Designing a nanobody against the flagellar chaperone FlgA

A protein surface that mixes hydrophobic side chains, charges and exposed backbone poses a chemical problem: a binder must cover the nonpolar groups while compensating the polar ones for the water they lose. Here that surface belonged to FlgA, the flagellar basal body P-ring formation chaperone, from an unclassified Roseomonas.

Target sequence, possibly a single domain: RLRLAGRAVPTVPMLVAARRMAAGETLRAADVRLIRVPASRLRPGAAQEAEVVLGQALRRPAAADQPLLLADLVQPVAVERGQTVTMLYQVPGMVLTAQGRAMEAAARGAAVPVMNLHSRLVVQAEVIGPGRVRVGGSR

Starting nanobody: EVQLQASGGGLVQAGGSLRLSCAASRSISSSYSRGWYRQAPGKQRELVASIFPDGTMLYPDSVKGRFAISRDNAENTVYLQMNSLKPEDTAVYYCNTNRGGRTEFWGQGTQVTVSS

Computed backbone of the complex, before any changes:
Amino acid sequence: RLRLAGRAVPTVPMLVAARRMAAGETLRAADVRLIRVPASRLRPGAAQEAEVVLGQALRRPAAADQPLLLADLVQPVAVERGQTVTMLYQVPGMVLTAQGRAMEAAARGAAVPVMNLHSRLVVQAEVIGPGRVRVGGSR
Amino acid sequence: EVQLQASGGGLVQAGGSLRLSCAASRSISSSYSRGWYRQAPGKQRELVASIFPDGTMLYPDSVKGRFAISRDNAENTVYLQMNSLKPEDTAVYYCNTNRGGRTEFWGQGTQVTVSS
């Protein structure tokens, strides 16, 4: 039987950029790589779980193999100020659509003022995806 | 113009707790992220906690499990609950509000000192 002598060094996961990335890019699975490093080499503030970084954007550029830092994660912008968006009105039995103009930039899940281009009225809407907002609906 | 006022700092023994508050002078849109940062003498400012508009919370490993960010949008206030404090948590703590890393507002700092 083999007897092992030595000292084991514990390792922890650390996420790094798989390629060079520009500021504002959204992180997808292909853009991140999980590596294991000794705990003493973990970059302070580095993300350690893919779930934390996927779907978020970087506020500044990252080089290939650069650790992904929590401080550099931001919610990606899903609508831009002045962007024409589809407004979804949820009513019983149907969903109505209209064209609107987002009055501010906003990420998915955020409330944003949107001007209905037909009525010219500004309403609060929830960003539900790129170029799409929901008006009213939930209580 | 938004003014952020951080408070709740002080001197505390190791193992103790503090709760920091950051009140805004006026309503802040729900599209803004809220965050807490700290800076010890001679060091760079570092993130301590962040909460995104969708409720996602980020913590560096150095404070995960000990610190908790929360917000009260009706009161335009964000909080940092700090438990199990250590001497290395000694720093000036700043609150921040931003939109996607863009439009940012910073509060004045509040000193937290953790003694052995």

Structures and binding changes alike came from a model's predictions, not from measurement. Numbering ran sequentially along each chain, following no antibody scheme.

In the starting model, the binder's CDR2 loop laid Phe52 against target Gln56, Leu73, Val74 and Gln75, while CDR3 formed three salt bridges. Each trial altered the parent sequence, meaning the best design so far.

Trial 1. With G101A, R102N and E104M, the binder was expected to bind about as tightly as before. These CDR3 substitutions removed salt bridges to target Glu80 and Arg59, and in the shifted pose binder Arg99 also lost target Glu104. The bridges therefore seemed dispensable. The parent sequence was kept.

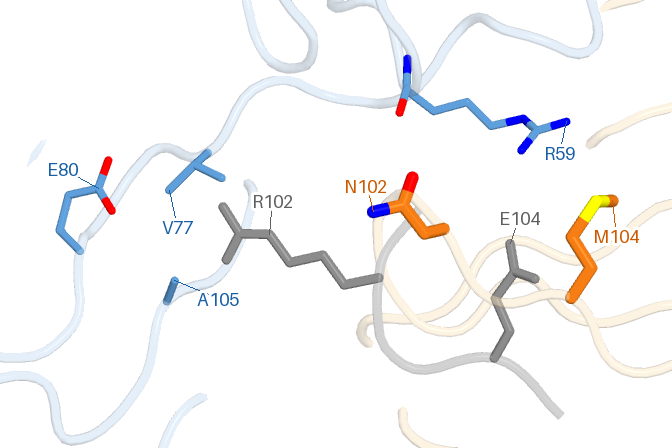
R102N and E104M near target Arg59 and Glu80, with old side chains gray, new ones orange and target residues blue. The close-ups each come from a single predicted structure, whose polar contacts are dashed; some don't hold up in repeat predictions, and the text doesn't count them.

Trial 2. Compared with the parent sequence, the binder carrying F52Y, L58M and R102W showed a predicted loss of affinity. Binder Phe52 and Leu58 had shared target Leu73, and binder Arg102 had paired with target Glu80. The variant could not be placed reliably, leaving the cause open.

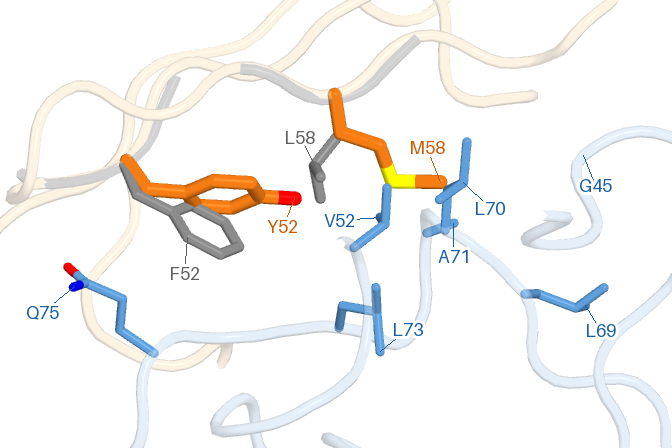
F52Y and L58M on the parent pose, near target Leu73 and Gln75.

Trial 3. The modelled grip of the S30Q, F52L, D54Q variant loosened greatly. Binder Ser30 had hydrogen-bonded to target Ala111's backbone, and binder Asp54 to target Gln75. No dependable pose emerged, but lengthening both polar side chains while removing an aromatic ring may have spoiled the fit.

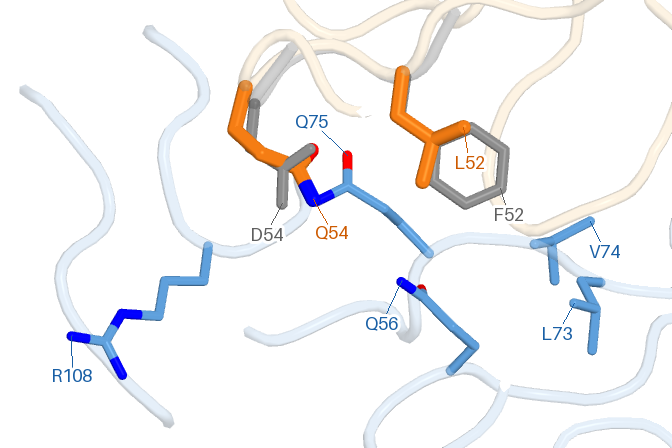
F52L and D54Q on the parent pose, near target Gln56 and Gln75.

Trial 4. Variant S31G, G100K, G101R behaved in the model as a severely compromised binder. The replaced residues had only grazed FlgA, and the new placement was uncertain, so contacts explained little. Exchanging glycines may have altered the loop shapes.

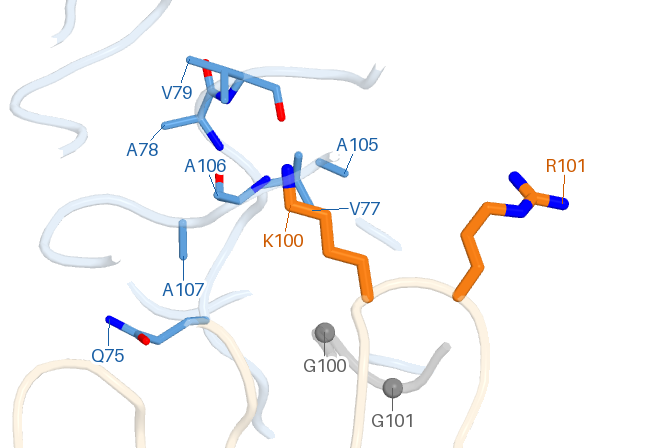
G100K and G101R on the parent pose, near target Val77 and Ala105.

Trial 5. Given G55D, N98I and R99T, the model expected improved binding. Binder Asn98 had brushed target Arg59, whereas Ile98 nestled against target Val91 and Pro92. Binder Thr99 gave up the salt bridge to target Glu104 and skimmed target Gly137, while position 55 still had no stable partner. The nanobody shifted, losing its bonds to target Ala111 and Glu80 and bringing its Phe52 onto target Tyr89 and Val91. Hydrophobic burial plausibly favored this position, although no substitution was tested alone. This variant became the parent sequence.

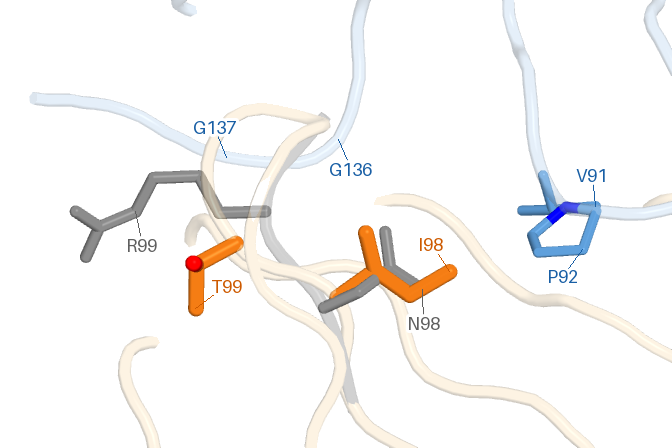
N98I and R99T near target Val91, Pro92 and Gly137, with the old binder overlaid on the new pose.

Trial 6. With S31D, F52R and T99S, the binder was expected to bind far less tightly. Its Phe52 had covered target Tyr89, Gln90, Val91 and Val135. A charge probably suited that largely nonpolar patch poorly, though no trustworthy pose confirmed this.

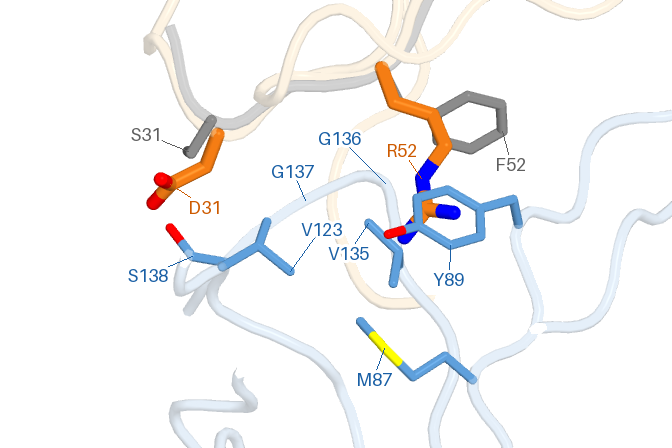
F52R and S31D on the parent pose, near target Tyr89 and Gly137.

Trial 7. Relative to the parent sequence, the binder carrying S31N, S50Q and G100V showed a large predicted loss of affinity. Binder Gln50 still met target Val91, and in a shifted pose binder Val100 gained packing against target Gly137, Ser138 and Arg139. However, position 31 lost its backbone hydrogen bond to target Gly137, suggesting that extra packing could not replace backbone pairing.

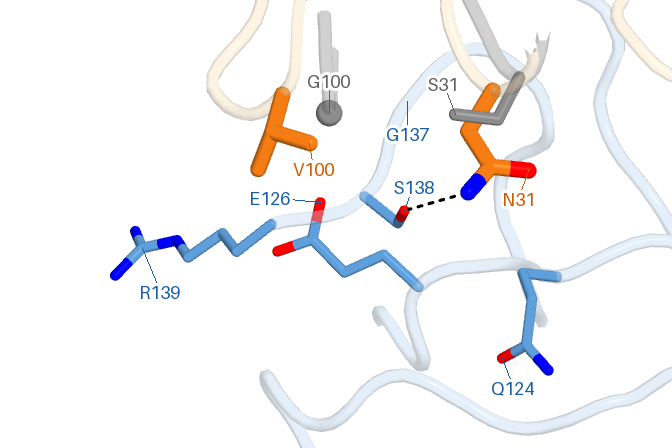
S31N and G100V near target Gln124, Gly137 and Arg139.

Trial 8. The computed grip of the T56F, G101S, R102Y variant loosened sharply. Of the replaced residues, only Thr56 had made substantial contact, against target Tyr89. Phenylalanine may have crowded that spot, but the pose was too uncertain to tell.

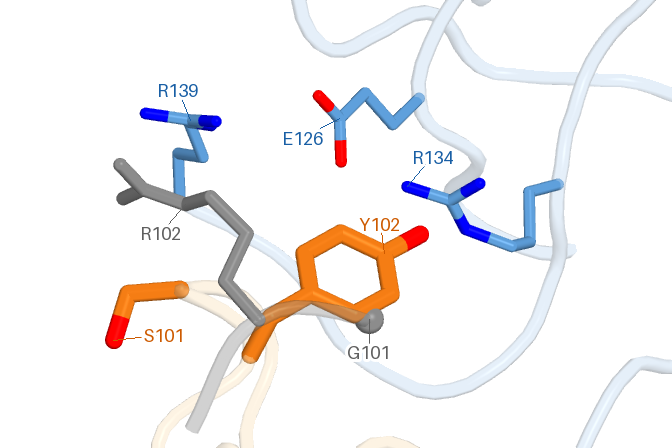
R102Y and G101S on the parent pose, near target Arg134 and Arg139.

Trial 9. Variant D54S, L58N, G100R was modelled as a much weaker binder, with no settled placement. Binder Asp54 had hydrogen-bonded to target Tyr89, and binder Leu58 had rested on target Met94 and Leu96. Serine perhaps fell short of the tyrosine, and polar asparagine was probably a poor partner for the hydrophobic pair.

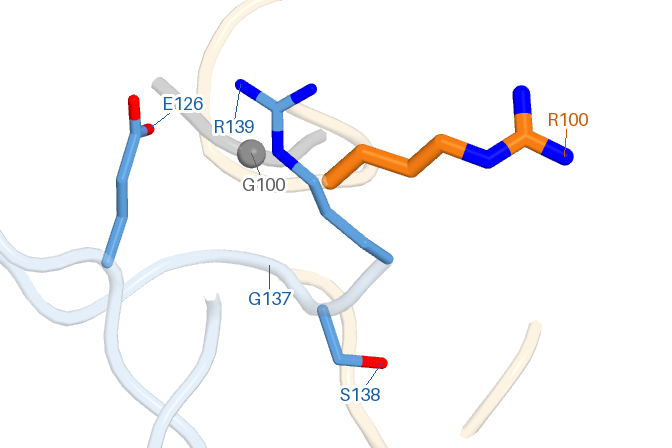
G100R on the parent pose, near target Gly137 and Arg139.

Trial 10. Given I98V, G101A and E104A, the model expected greatly diminished binding. Binder Gly101 and Glu104 had scarcely reached FlgA, while Ile98 had lain against target Val91 and Pro92. The smaller valine might have weakened that packing, but no reliable structure explained so large a loss.

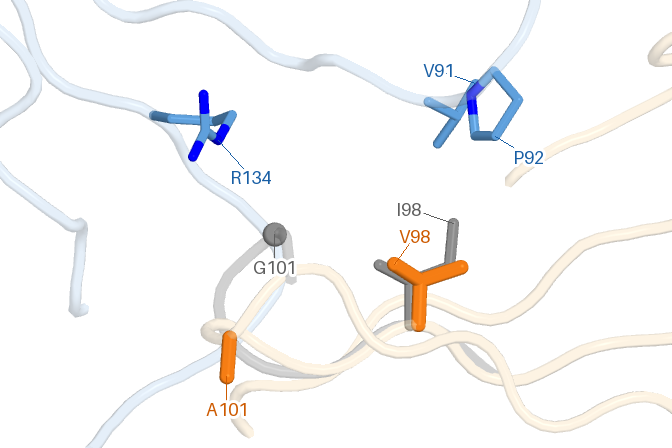
I98V and G101A on the parent pose, near target Val91, Pro92 and Arg134.

Trial 11. With S31A, S50G and F52Y, the binder was predicted to bind much less tightly. Position 31 lost its bond to target Gly137, and position 50 lost target Val91. The nanobody moved back toward its starting site, where its Tyr52 hydrogen-bonded to target Gln56 and the backbone of target Leu73 and Val74. These new bonds apparently did not repay the abandoned contacts.

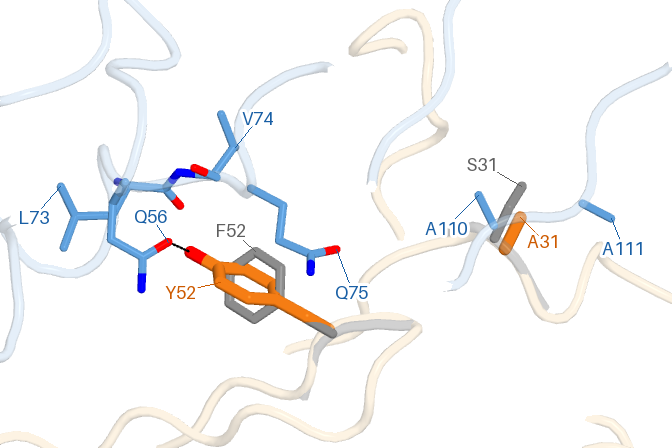
F52Y and S31A near target Gln56 and Ala110, with the old binder overlaid on the new pose.

Trial 12. Against the parent sequence, the binder carrying S31I, S50W and G100Y showed a steep fall in predicted affinity. Three small residues beside target Val91 and Gly137 had become bulky. Crowding was plausible, although the model found no convincing arrangement.

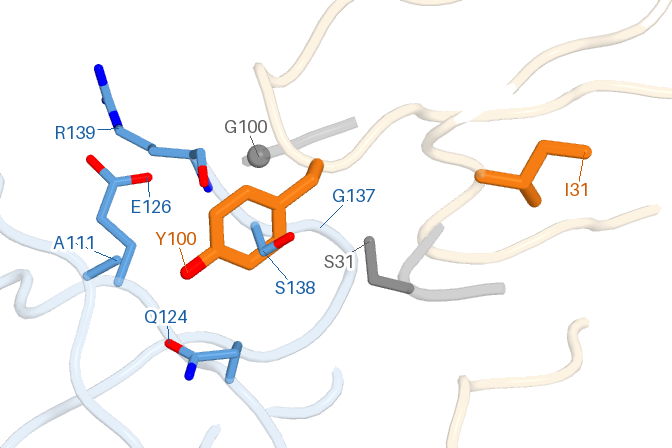
G100Y and S31I on the parent pose, near target Gly137 and Ser138.

Trial 13. The predicted grip of the Y32W, L58F, G100A variant loosened markedly, and its placement was unclear. Phenylalanine kept position 58 hydrophobic, so shape may have mattered against target Met94 and Leu96. Enlarging the two residues that had skimmed target Gly137 could equally have been responsible.

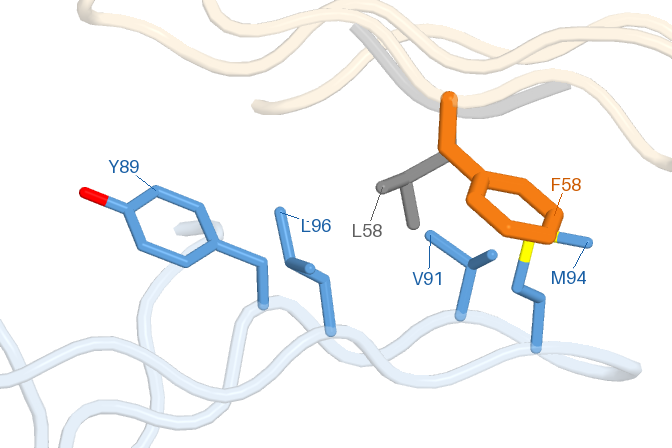
L58F on the parent pose, near target Met94 and Leu96.

Trial 14. Variant S50Y, P53M, T99L behaved as a badly compromised binder in the prediction, without a credible pose. Binder Ser50 and Pro53 had fitted against target Val91 and Val123, respectively. Larger side chains may not have fitted, and losing proline may have relaxed CDR2.

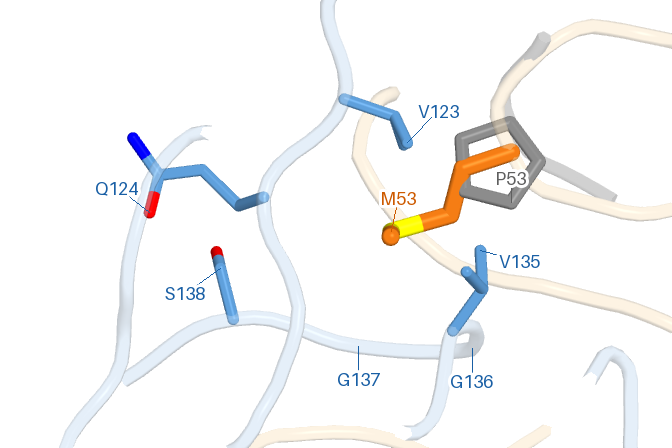
P53M on the parent pose, near target Val123 and Val135.

Trial 15. Given S31P, L58S and Y59V, the model expected far weaker binding. The new contacts were unresolved, but chemistry suggested two causes. Proline, lacking an amide hydrogen, could have disturbed backbone pairing with target Gly137, and serine offered little nonpolar surface to target Met94 and Leu96.

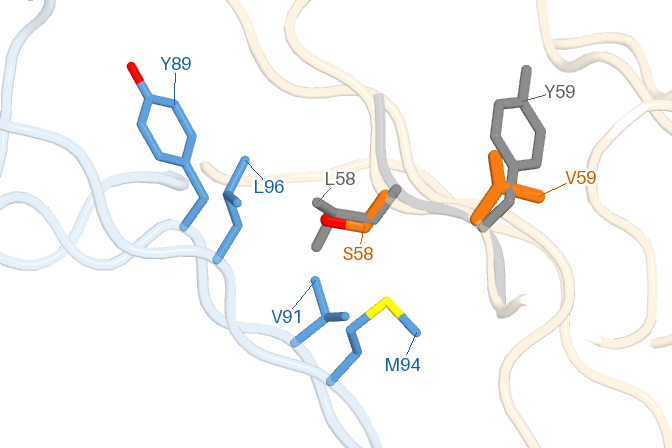
L58S and Y59V on the parent pose, near target Met94 and Leu96.

Trial 16. With S31Q, G101E and R102P, the binder was expected to hold FlgA far less tightly. Only Ser31 among the replaced residues had made a firm contact, with target Gly137. Proline may have distorted CDR3, but the doubtful pose left this unexplained.

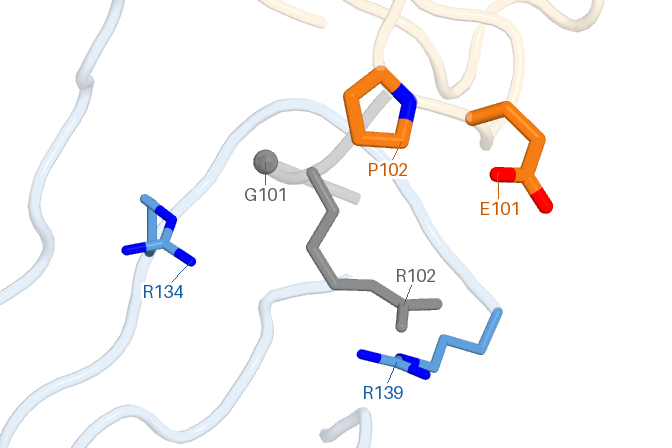
G101E and R102P on the parent pose, near target Arg134 and Arg139.

Trial 17. Compared with the parent sequence, the binder carrying S31D, T99R and E104D showed a predicted gain in affinity. Where Thr99 had only brushed FlgA, binder Arg99 lay along target Gly137 and Ser138 and hydrogen-bonded to the latter's backbone. Binder Asp31 kept the backbone bond to target Gly137, and binder Asp104 made no lasting contact. As the pose shifted, binder Gly100 gained a backbone bond to target Gly136. Fuller pairing with this loop probably helped, though credit could not be divided among the substitutions. This variant became the parent sequence.

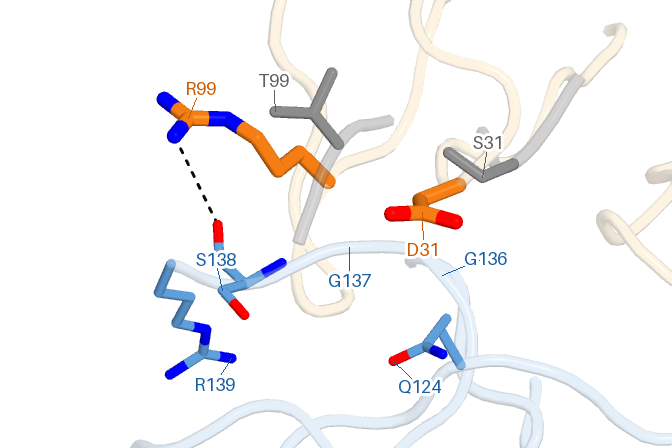
S31D and T99R near target Gly136, Gly137 and Ser138.

Trial 18. The modelled grip of the D31S, P53G, D104E variant loosened greatly. Contacts with target Gly137 and Val123 gave way to a different pose, with binder Ser31, Gly53 and Glu104 meeting target Ala106, Gln75 and Arg59, respectively. Since Ser31 and Glu104 had been compatible with the earlier parent's site, suspicion fell on replacing rigid proline with flexible glycine.

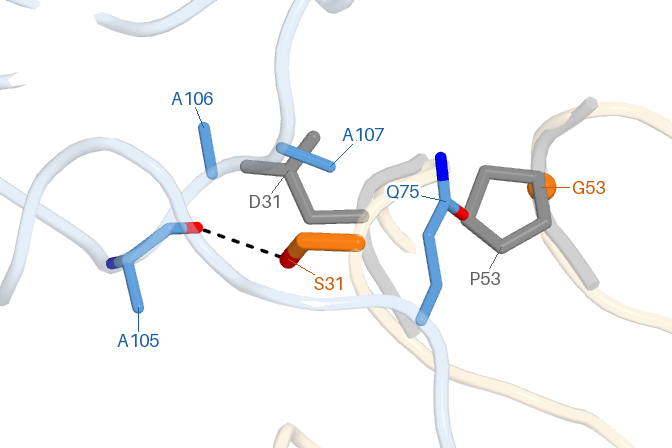
D31S and P53G near target Gln75 and Ala106, with the old binder overlaid on the new pose.

The best design came from trial 17 and was predicted to bind far better than the start, with moderate confidence in its interface. It carried S31D, G55D, N98I and E104D, position 99 having returned to arginine.

Final sequence: EVQLQASGGGLVQAGGSLRLSCAASRSISSDYSRGWYRQAPGKQRELVASIFPDDTMLYPDSVKGRFAISRDNAENTVYLQMNSLKPEDTAVYYCNTIRGGRTDFWGQGTQVTVSS

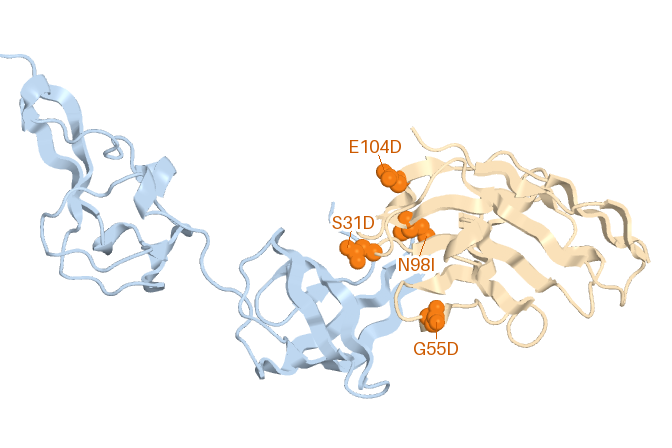
The final complex, with the target pale blue, the binder pale orange and side chains differing from the start as orange spheres.

Overall, the predictions favored hydrophobic cover for FlgA's strands: binder Phe52 on target Tyr89, Val91 and Val135, binder Ile98 on target Val91 and neighboring Pro92, binder Leu58 on target Met94 and Leu96, and binder Pro53 on target Val123. The binder's small Ser50 and Thr56 and framework Tyr37 and Leu47 extended this packing, while its Asp54 hydrogen-bonded to target Tyr89. Along the target loop from Gly136 to Arg139, they favored backbone hydrogen bonds, supplied by binder position 31, a long arginine at 99 and glycine at 100.

The predictions argued against replacing binder Phe52, Pro53, Asp54, Leu58 or Gly100, or adding bulk at position 50. Every such variant fared worse, although each also carried other substitutions.